# Designing a minibinder against a phosphopantetheinyl transferase domain

The target is a Pseudomonadota protein containing a 4'-phosphopantetheinyl transferase N-terminal domain, and the sequence used may be only part of it. The site combines a helix near the N-terminus, several strands and neighbouring loops.

Target sequence: MQKKSSSSYHAEQVLATMLPSPPFYFEICDTPKDQRALHKSELSLITGASIKRQQDFCTGRFCAHQVLEKMGYKDIPLLADQYGAPLWPSGITGSISHSGGKAAAVAVQKKTFAH

Starting binder, 76 residues: SLLEVNIEIEAGSEEDKKKIKEKIRQNKKLLKKIPKEERLFVVASFVVRVQLPYGLSSRMPNKIKKDLIDFVDKLN

This is the structural model for those sequences.
Amino acid sequence: MQKKSSSSYHAEQVLATMLPSPPFYFEICDTPKDQRALHKSELSLITGASIKRQQDFCTGRFCAHQVLEKMGYKDIPLLADQYGAPLWPSGITGSISHSGGKAAAVAVQKKTFAH
Amino acid sequence: SLLEVNIEIEAGSEEDKKKIKEKIRQNKKLLKKIPKEERLFVVASFVVRVQLPYGLSSRMPNKIKKDLIDFVDKLN
Repeated sequence: MQKKSSSSYHAEQVLATMLPSPPFYFEICDTPKDQRALHKSELSLITGASIKRQQDFCTGRFCAHQVLEKMGYKDIPLLADQYGAPLWPSGITGSISHSGGKAAAVAVQKKTFAH
Repeated sequence: SLLEVNIEIEAGSEEDKKKIKEKIRQNKKLLKKIPKEERLFVVASFVVRVQLPYGLSSRMPNKIKKDLIDFVDKLN
């Protein structure tokens, strides 16, 4: 199945009208994932969570890893702070959303200052 | 996971937050056209879009995120 571009999404057309965005990378995952999608360093983040919450977390992280690979970050763990917010690599702003065994991730490269 | 989408750090001004809410209010009709199956993309993309231009944290308050999800759900 061919991967869709962001321009084919009705939501992107609406959001671009409302809020500006620099070029972004995204991934949408509609197939539930399990811990095989996680970096080994991420496994502790789901310790003790219900099977349903582990599935949502794994699906979200799968999407995020796909986005990071598109940005040139291969095999990079995406850890979390004490409140569960993803700790993106320096210079990246991103977001993960998930529900019902599906997920989406979006990220952008922050612009670097010229001195 | 109970750890993925939590909003802790407030960044940006209250005025910027009001501007974001006003933009959502002004565009309700367009937002109603968003298919329900695109809801997760809307939430993720919206969070990134508000962080960059307004200097907000990479975290968004749970209430705002829930309000956005609820709003999108009611569009379709």

Every structure and effect here comes from computed models, not from measurement. Each mutant is compared with the parent, meaning the best design so far, and substitutions are always in the binder. The starting design has no reliable modelled position on the target.

1. Is Ser1Ala with Leu31Arg, Arg49Tyr and Leu52Val a gain-of-affinity combination? Prediction: no, it reduces affinity. The substitutions fall in the opening loop (1), helix 1 (31) and helix 2 (49 and 52). Neither parent nor mutant docks convincingly, so there are no contacts to explain the drop.

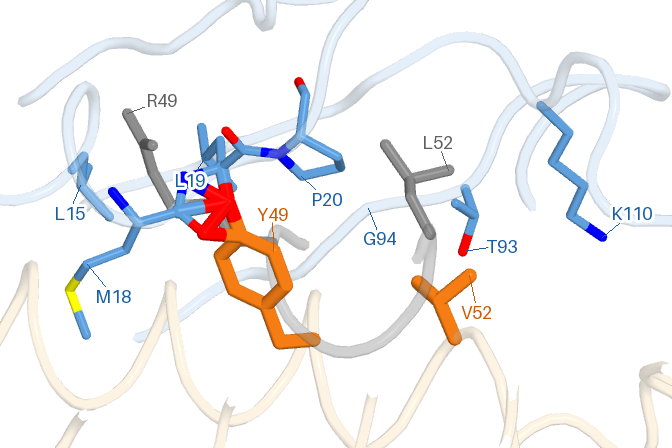
Arg49Tyr and Leu52Val near target Leu15, Leu19 and Thr93, with old side chains gray, new ones orange and target residues blue. Only one of the repeated predictions is pictured each time, with dashes for its possible hydrogen bonds; some don't hold up in repeat predictions, and the text doesn't count them.

2. Do Leu2Tyr, Leu30Ile, Ala44His and Arg49Gln make this a better binder? Prediction: no, a worse one. Helix 2 gains bulk at 44 and loses a charge at 49, alongside changes in the opening loop and helix 1. The placement stays uncertain, so no single cause can be picked out.

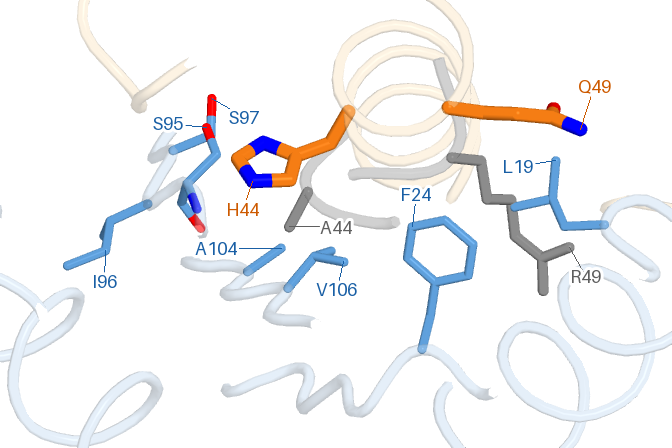
Arg49Gln and Ala44His with target Leu19, Ser95, Ser97 and Val106.

3. Up, down or flat: how do Lys65Thr and Asp73Glu affect binding? Prediction: up. The binder now settles onto the target, although neither of these helix 3 residues makes a lasting contact with it. The benefit may be indirect, and it cannot be divided between them. This mutant becomes the parent.

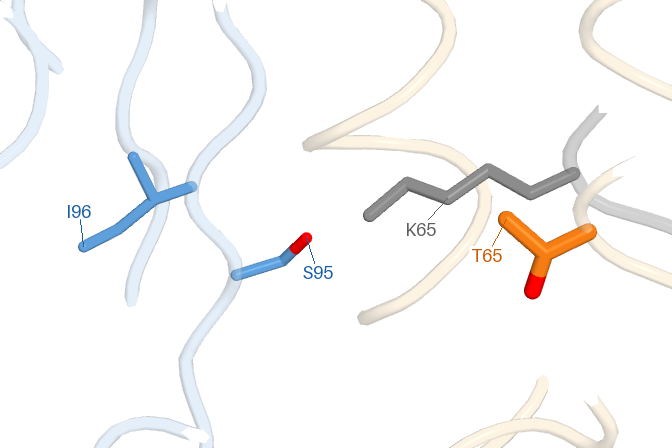
Lys65Thr with target Ser95 and Ile96.

4. Could you tell me whether Asn6Phe improves affinity for the target? Prediction: no, affinity drops sharply. Binder Asn6 sits in a loop with no stable target contact, yet with phenylalanine there the model can no longer place the binder. The contacts don't explain this, though a large hydrophobic ring might disturb the binder's own shape.

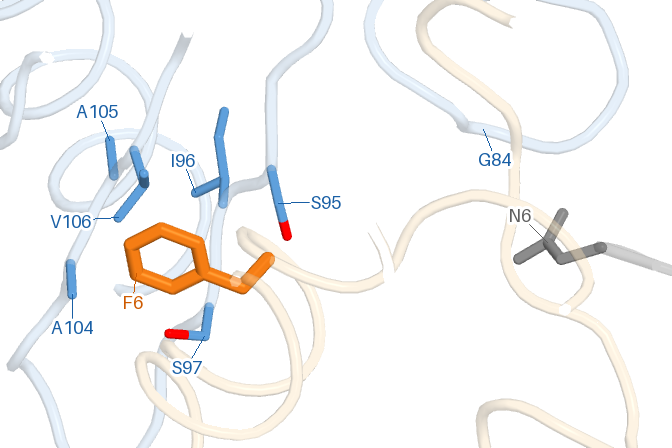
Asn6Phe, overlaid on the parent's pose, with target Ser95, Ile96 and Ser97.

5. Is Asn62His with Ile69Val a gain-of-affinity pair? Prediction: no, it greatly reduces affinity. Neither helix 3 position holds a contact with the target in the parent, but the mutant's docking becomes unreliable. Valine is a methylene smaller than isoleucine and less suited to helices, which could matter, but this pair does not isolate it.

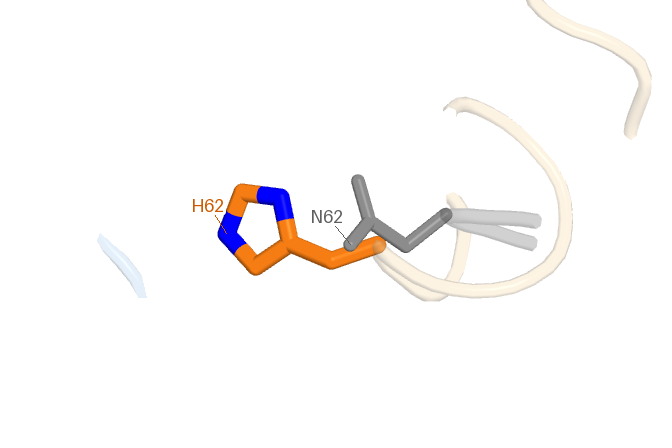
Asn62His, overlaid on the parent's pose, with no target residue near enough to draw.

6. Do Leu52Glu and Asn62His make this a better binder? Prediction: no, it's about the same. In helix 2, Leu52 rests against target Pro22, Thr93 and Val108. Glutamate keeps Val108, gives up Pro22 and hydrogen-bonds to Thr93, apparently an even trade. His62 stays clear of the target, and its tolerance here points suspicion at Ile69Val in mutant 5. The parent is kept.

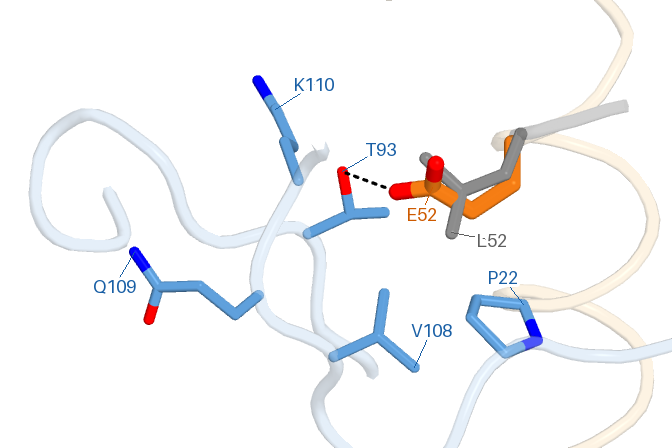
Leu52Glu with target Pro22, Thr93 and Val108.

7. Up, down or flat: how does Ile24Gly affect binding? Prediction: far down. Ile24, in helix 1, only grazes target Met18, yet the mutant has no dependable pose. So slight a contact is an unlikely explanation. More plausibly, flexible glycine weakens the helix and removes support within the binder.

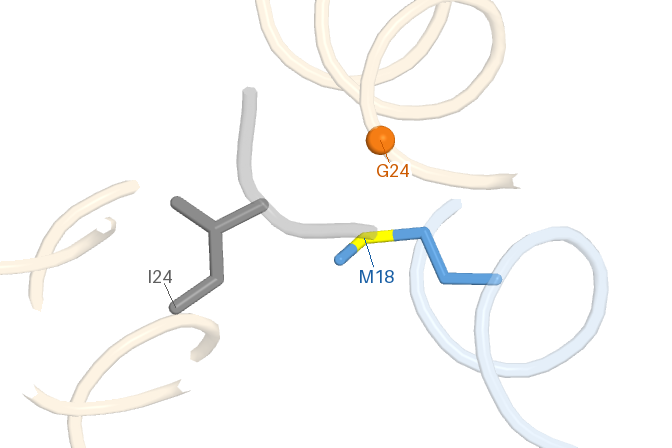
Ile24Gly, overlaid on the parent's pose, with target Met18.

8. Would you tell me whether Lys36Pro with Asn62His improves affinity? Prediction: no, affinity drops. Neither original residue engages the target consistently, and the mutant's position becomes uncertain. Proline restricts the backbone and may alter the start of helix 2, though the contacts offer no evidence for that.

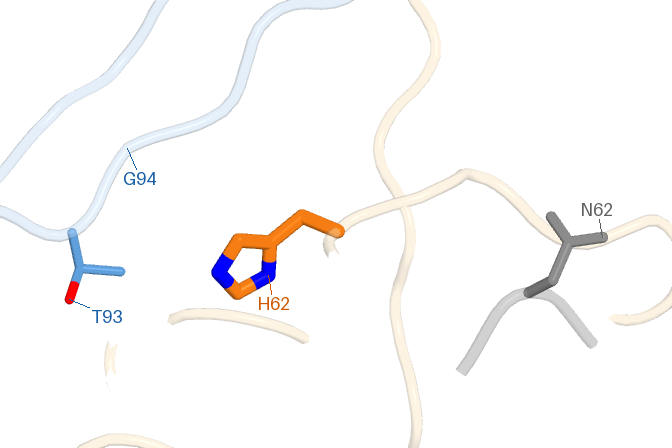
Asn62His, overlaid on the parent's pose, with target Thr93 and Gly94.

9. Is Pro35Lys with Leu40Val a gain-of-affinity pair? Prediction: no, affinity falls steeply. Binder Pro35, in the loop before helix 2, leans on target His10. Leu40, within that helix, lies against target Ser97, His98, Lys102 and Ala103, and its backbone hydrogen-bonds to Ser97. The mutant no longer docks reliably. Shorter, branched valine may fill that space poorly, or the loop may need proline's stiffness.

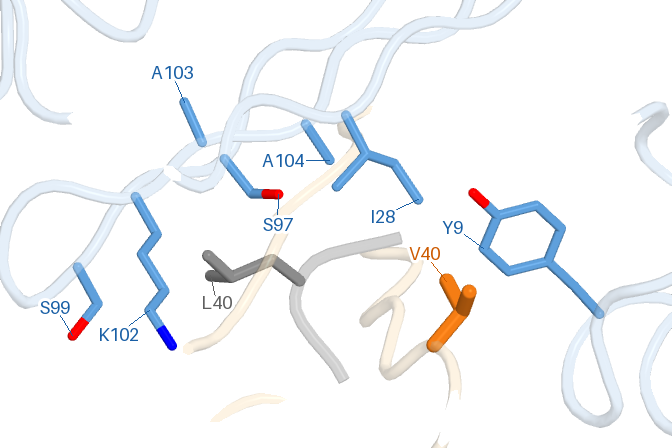
Leu40Val, overlaid on the parent's pose, with target Ser97, Lys102 and Ala103.

10. Do Glu38Phe and Phe41Gly make this a better binder? Prediction: no, a worse one. In helix 2, Glu38 touches target Tyr9 and hydrogen-bonds to the backbone of His10 and Ala11. Phe41 nestles among target Ala11, Glu12, Phe24, Phe26, Ile28 and Val106. The mutant lacks a trustworthy pose, plausibly because a phenyl ring cannot replace those hydrogen bonds and glycine leaves the hydrophobic patch empty.

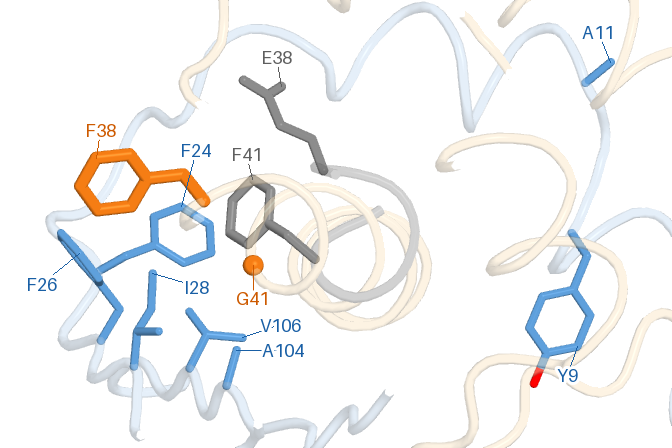
Phe41Gly and Glu38Phe with target Tyr9, Ala11, Phe24, Phe26 and Ile28.

11. Up, down or flat: how do Asn27Ala, Lys33Glu, Leu52Glu and Asn62His affect binding? Prediction: up, by a lot. The binder shifts, and His62 now hydrogen-bonds to the backbone of target Tyr83 and lies against Gly84 and Ala85. Glu52 swaps leucine's packing for a hydrogen bond to target Thr93. In helix 1, Ala27 only brushes target Met18, where asparagine packed, and Glu33 holds no contact. Binder Gln26 takes up Met18, and Leu30 and Val42 reach target Leu15, while binder Leu31 and Ile34 let go. Since the substitutions at 52 and 62 were neutral together in mutant 6, one or both helix 1 changes seem necessary, perhaps to allow the shift. All four carry forward.

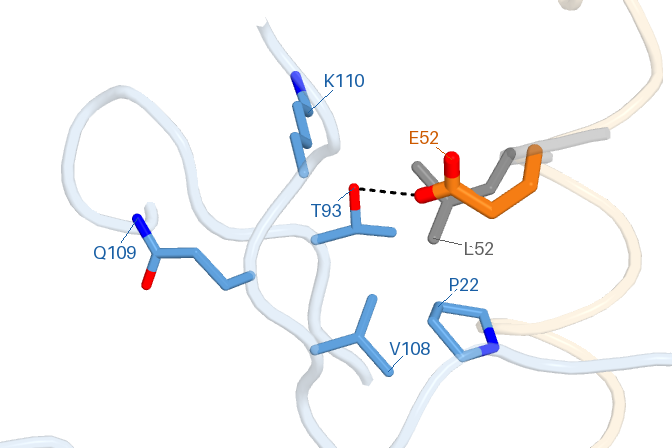
Leu52Glu with target Pro22, Thr93, Val108 and Lys110.

12. Could you tell me whether Pro61Ala improves affinity? Prediction: yes, affinity improves. Neither residue stays in touch with the target, but alanine restores a backbone NH and may let helix 3 form more regularly. Elsewhere, binder Arg49 trades a hydrogen bond to the backbone of target Leu19 for bonds to the Pro20 backbone and Ser21. Binder Glu52 adds packing on target Thr93, and Val42 leaves target Leu15. This is the new parent.

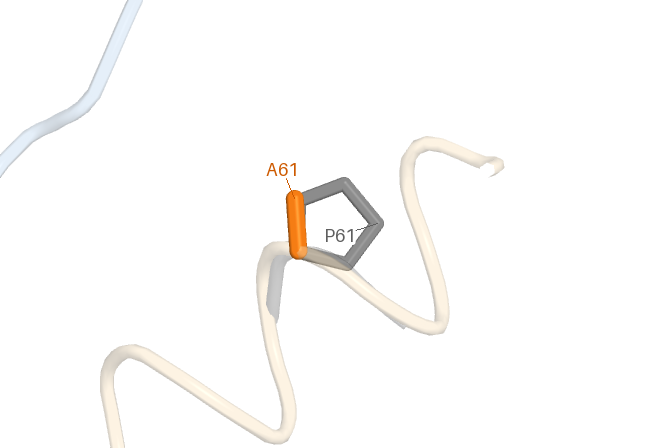
Pro61Ala, with no target residue near enough to draw.

13. Is Arg49Gln a gain-of-affinity substitution? Prediction: no, affinity is essentially unchanged. Arg49 forms a salt bridge with target Glu12, hydrogen-bonds to Pro20 and Ser21, and packs against Leu15 and Leu19. Glutamine keeps only Leu19, while binder Phe46 picks up target Met18. That packing may compensate, or the polar contacts may be worth little once the cost of shedding water is paid. The parent stays.

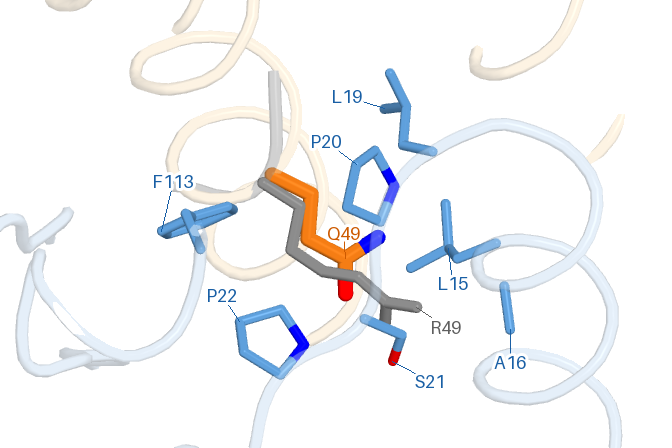
Arg49Gln with target Leu15, Leu19, Pro20 and Ser21.

14. Do Glu33Lys, Leu40Arg, Phe41Ile and His62Ala make this a better binder? Prediction: no, a much worse one. Arg40 keeps the backbone bond to target Ser97 and adds a hydrogen bond to Ser99, but brings positive charge close to Lys102. Ile41 retains target Phe26 and Ile28 and gains Ala104, but loses Phe24 and Val106. Ala62 forfeits the bond to target Tyr83, and Lys33 drops a faint touch on target His10. Binder Glu52 also releases target Thr93. Repulsion and lost contacts could both contribute.

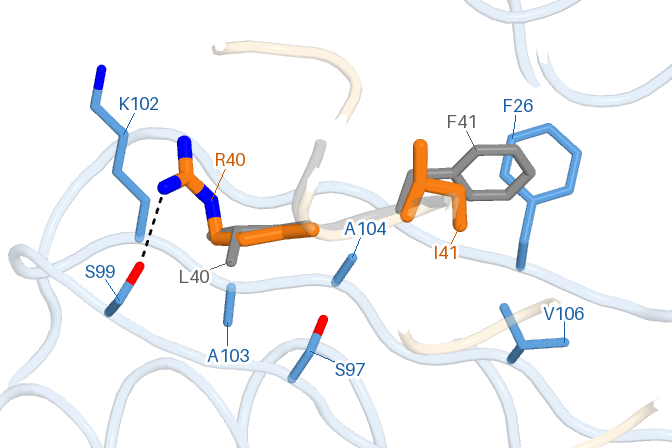
Leu40Arg and Phe41Ile with target Phe26, Ser97, Ser99 and Lys102.

15. Up, down or flat: how do Ala44Phe and Phe46Trp affect binding? Prediction: sharply down. In helix 2, Ala44 fits against target Ser95 and Val106, with a backbone hydrogen bond to Ser97. Phenylalanine loses that bond and instead meets target Phe26, Ser97 and Ala104. Phe46 covers target Leu15 and Leu19, whereas tryptophan hardly reaches Leu19. The binder moves, and its Leu40 also loses hold of target Ser97. The added bulk probably pushes the helix out of a close fit.

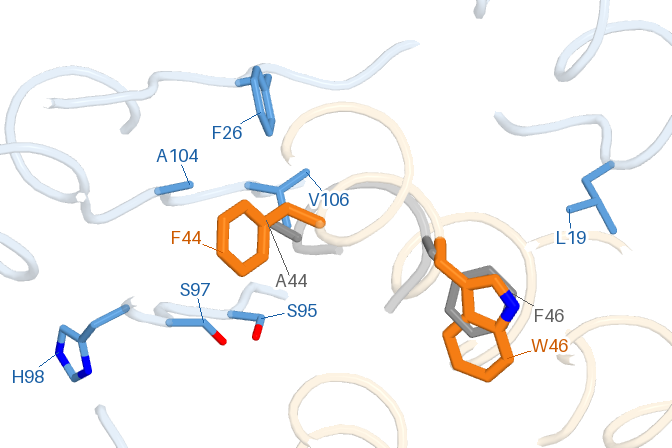
Ala44Phe and Phe46Trp with target Leu19, Phe26, Ser95 and Ser97.

16. Would you tell me whether Ser58Ile improves affinity? Prediction: no, affinity is about steady. In helix 3, serine skims target Ala85 and isoleucine packs against it, while binder Phe46 gains target Met18. Extra hydrophobic contact at this loop seems to earn little, and the substitution is not kept.

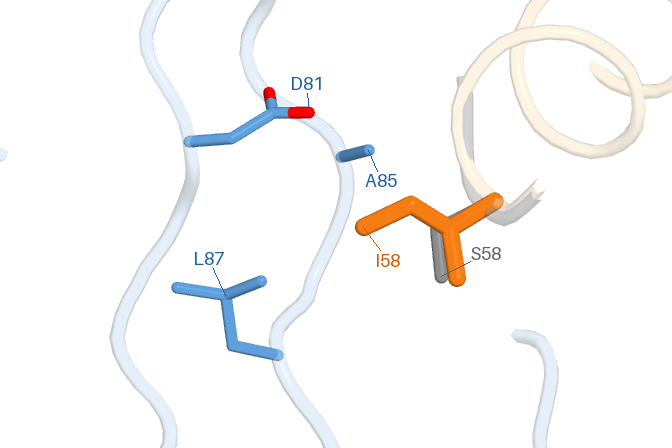
Ser58Ile with target Asp81, Ala85 and Leu87.

17. Is Val48Thr with Pro53Gln a gain-of-affinity pair? Prediction: no, affinity is much the same. Both lie in helix 2. Threonine, shaped like valine, still packs on target Thr93, Val106 and Val108, and adds hydrogen bonds to Ser95 and the Val106 backbone. Gln53 meets target Leu19 where proline met Pro20, and binder Arg49 exchanges its bonds to target Pro20 and Ser21 for one to Leu19. Gains and losses may cancel, and the parent stands.

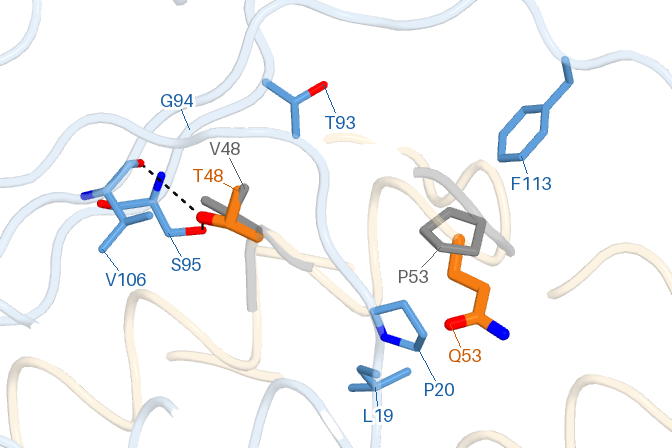
Val48Thr and Pro53Gln with target Leu19, Pro20, Thr93, Ser95 and Val106.

The best design overall is mutant 12, which carries Asn27Ala, Lys33Glu, Leu52Glu, Pro61Ala, Asn62His, Lys65Thr and Asp73Glu. Its interface is modelled with confidence, and it is predicted to bind far better than the start.

Final sequence: SLLEVNIEIEAGSEEDKKKIKEKIRQAKKLLKEIPKEERLFVVASFVVRVQEPYGLSSRMAHKITKDLIDFVEKLN

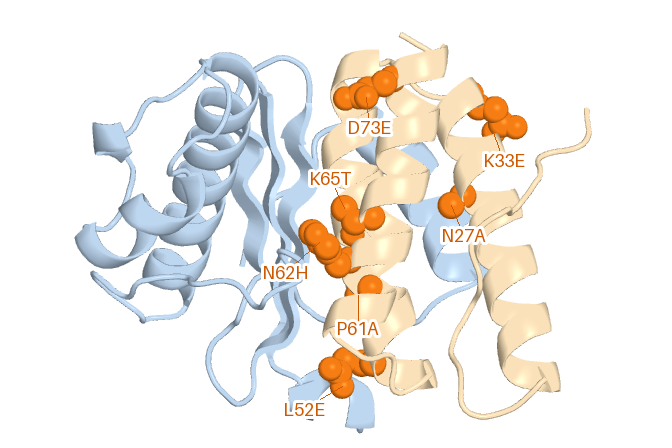
The final complex, with the target pale blue, the binder pale orange and side chains that differ from the start as orange spheres.

So what does this target want? The predictions favor a binder whose helix 2 lies close against the target's strands. That means leucine at 40 beside target His98 and Lys102, an aromatic ring at 41 on target Phe24, Phe26 and Ile28, a small residue at 44 by target Ser95 and Ser97, and valine or similarly shaped threonine at 48. Binder Phe46 and Leu30 cover the hydrophobic face of the target helix around Leu15. Most of these preferences are inferred from contacts and combined substitutions.

Around that core, the models favor polar partners: binder Glu38 for target Ser7, Glu52 for Thr93, Arg59 and His62 for Tyr83, and Glu73 for Ser99. The salt bridge from binder Arg49 appears dispensable. Positions away from the interface count too, with alanine preferred to proline at 61.

The predictions argue against extra bulk at binder 44 and 46 together, a smaller side chain at 41, positive charge near target Lys102, glycine at 24 and phenylalanine at 6.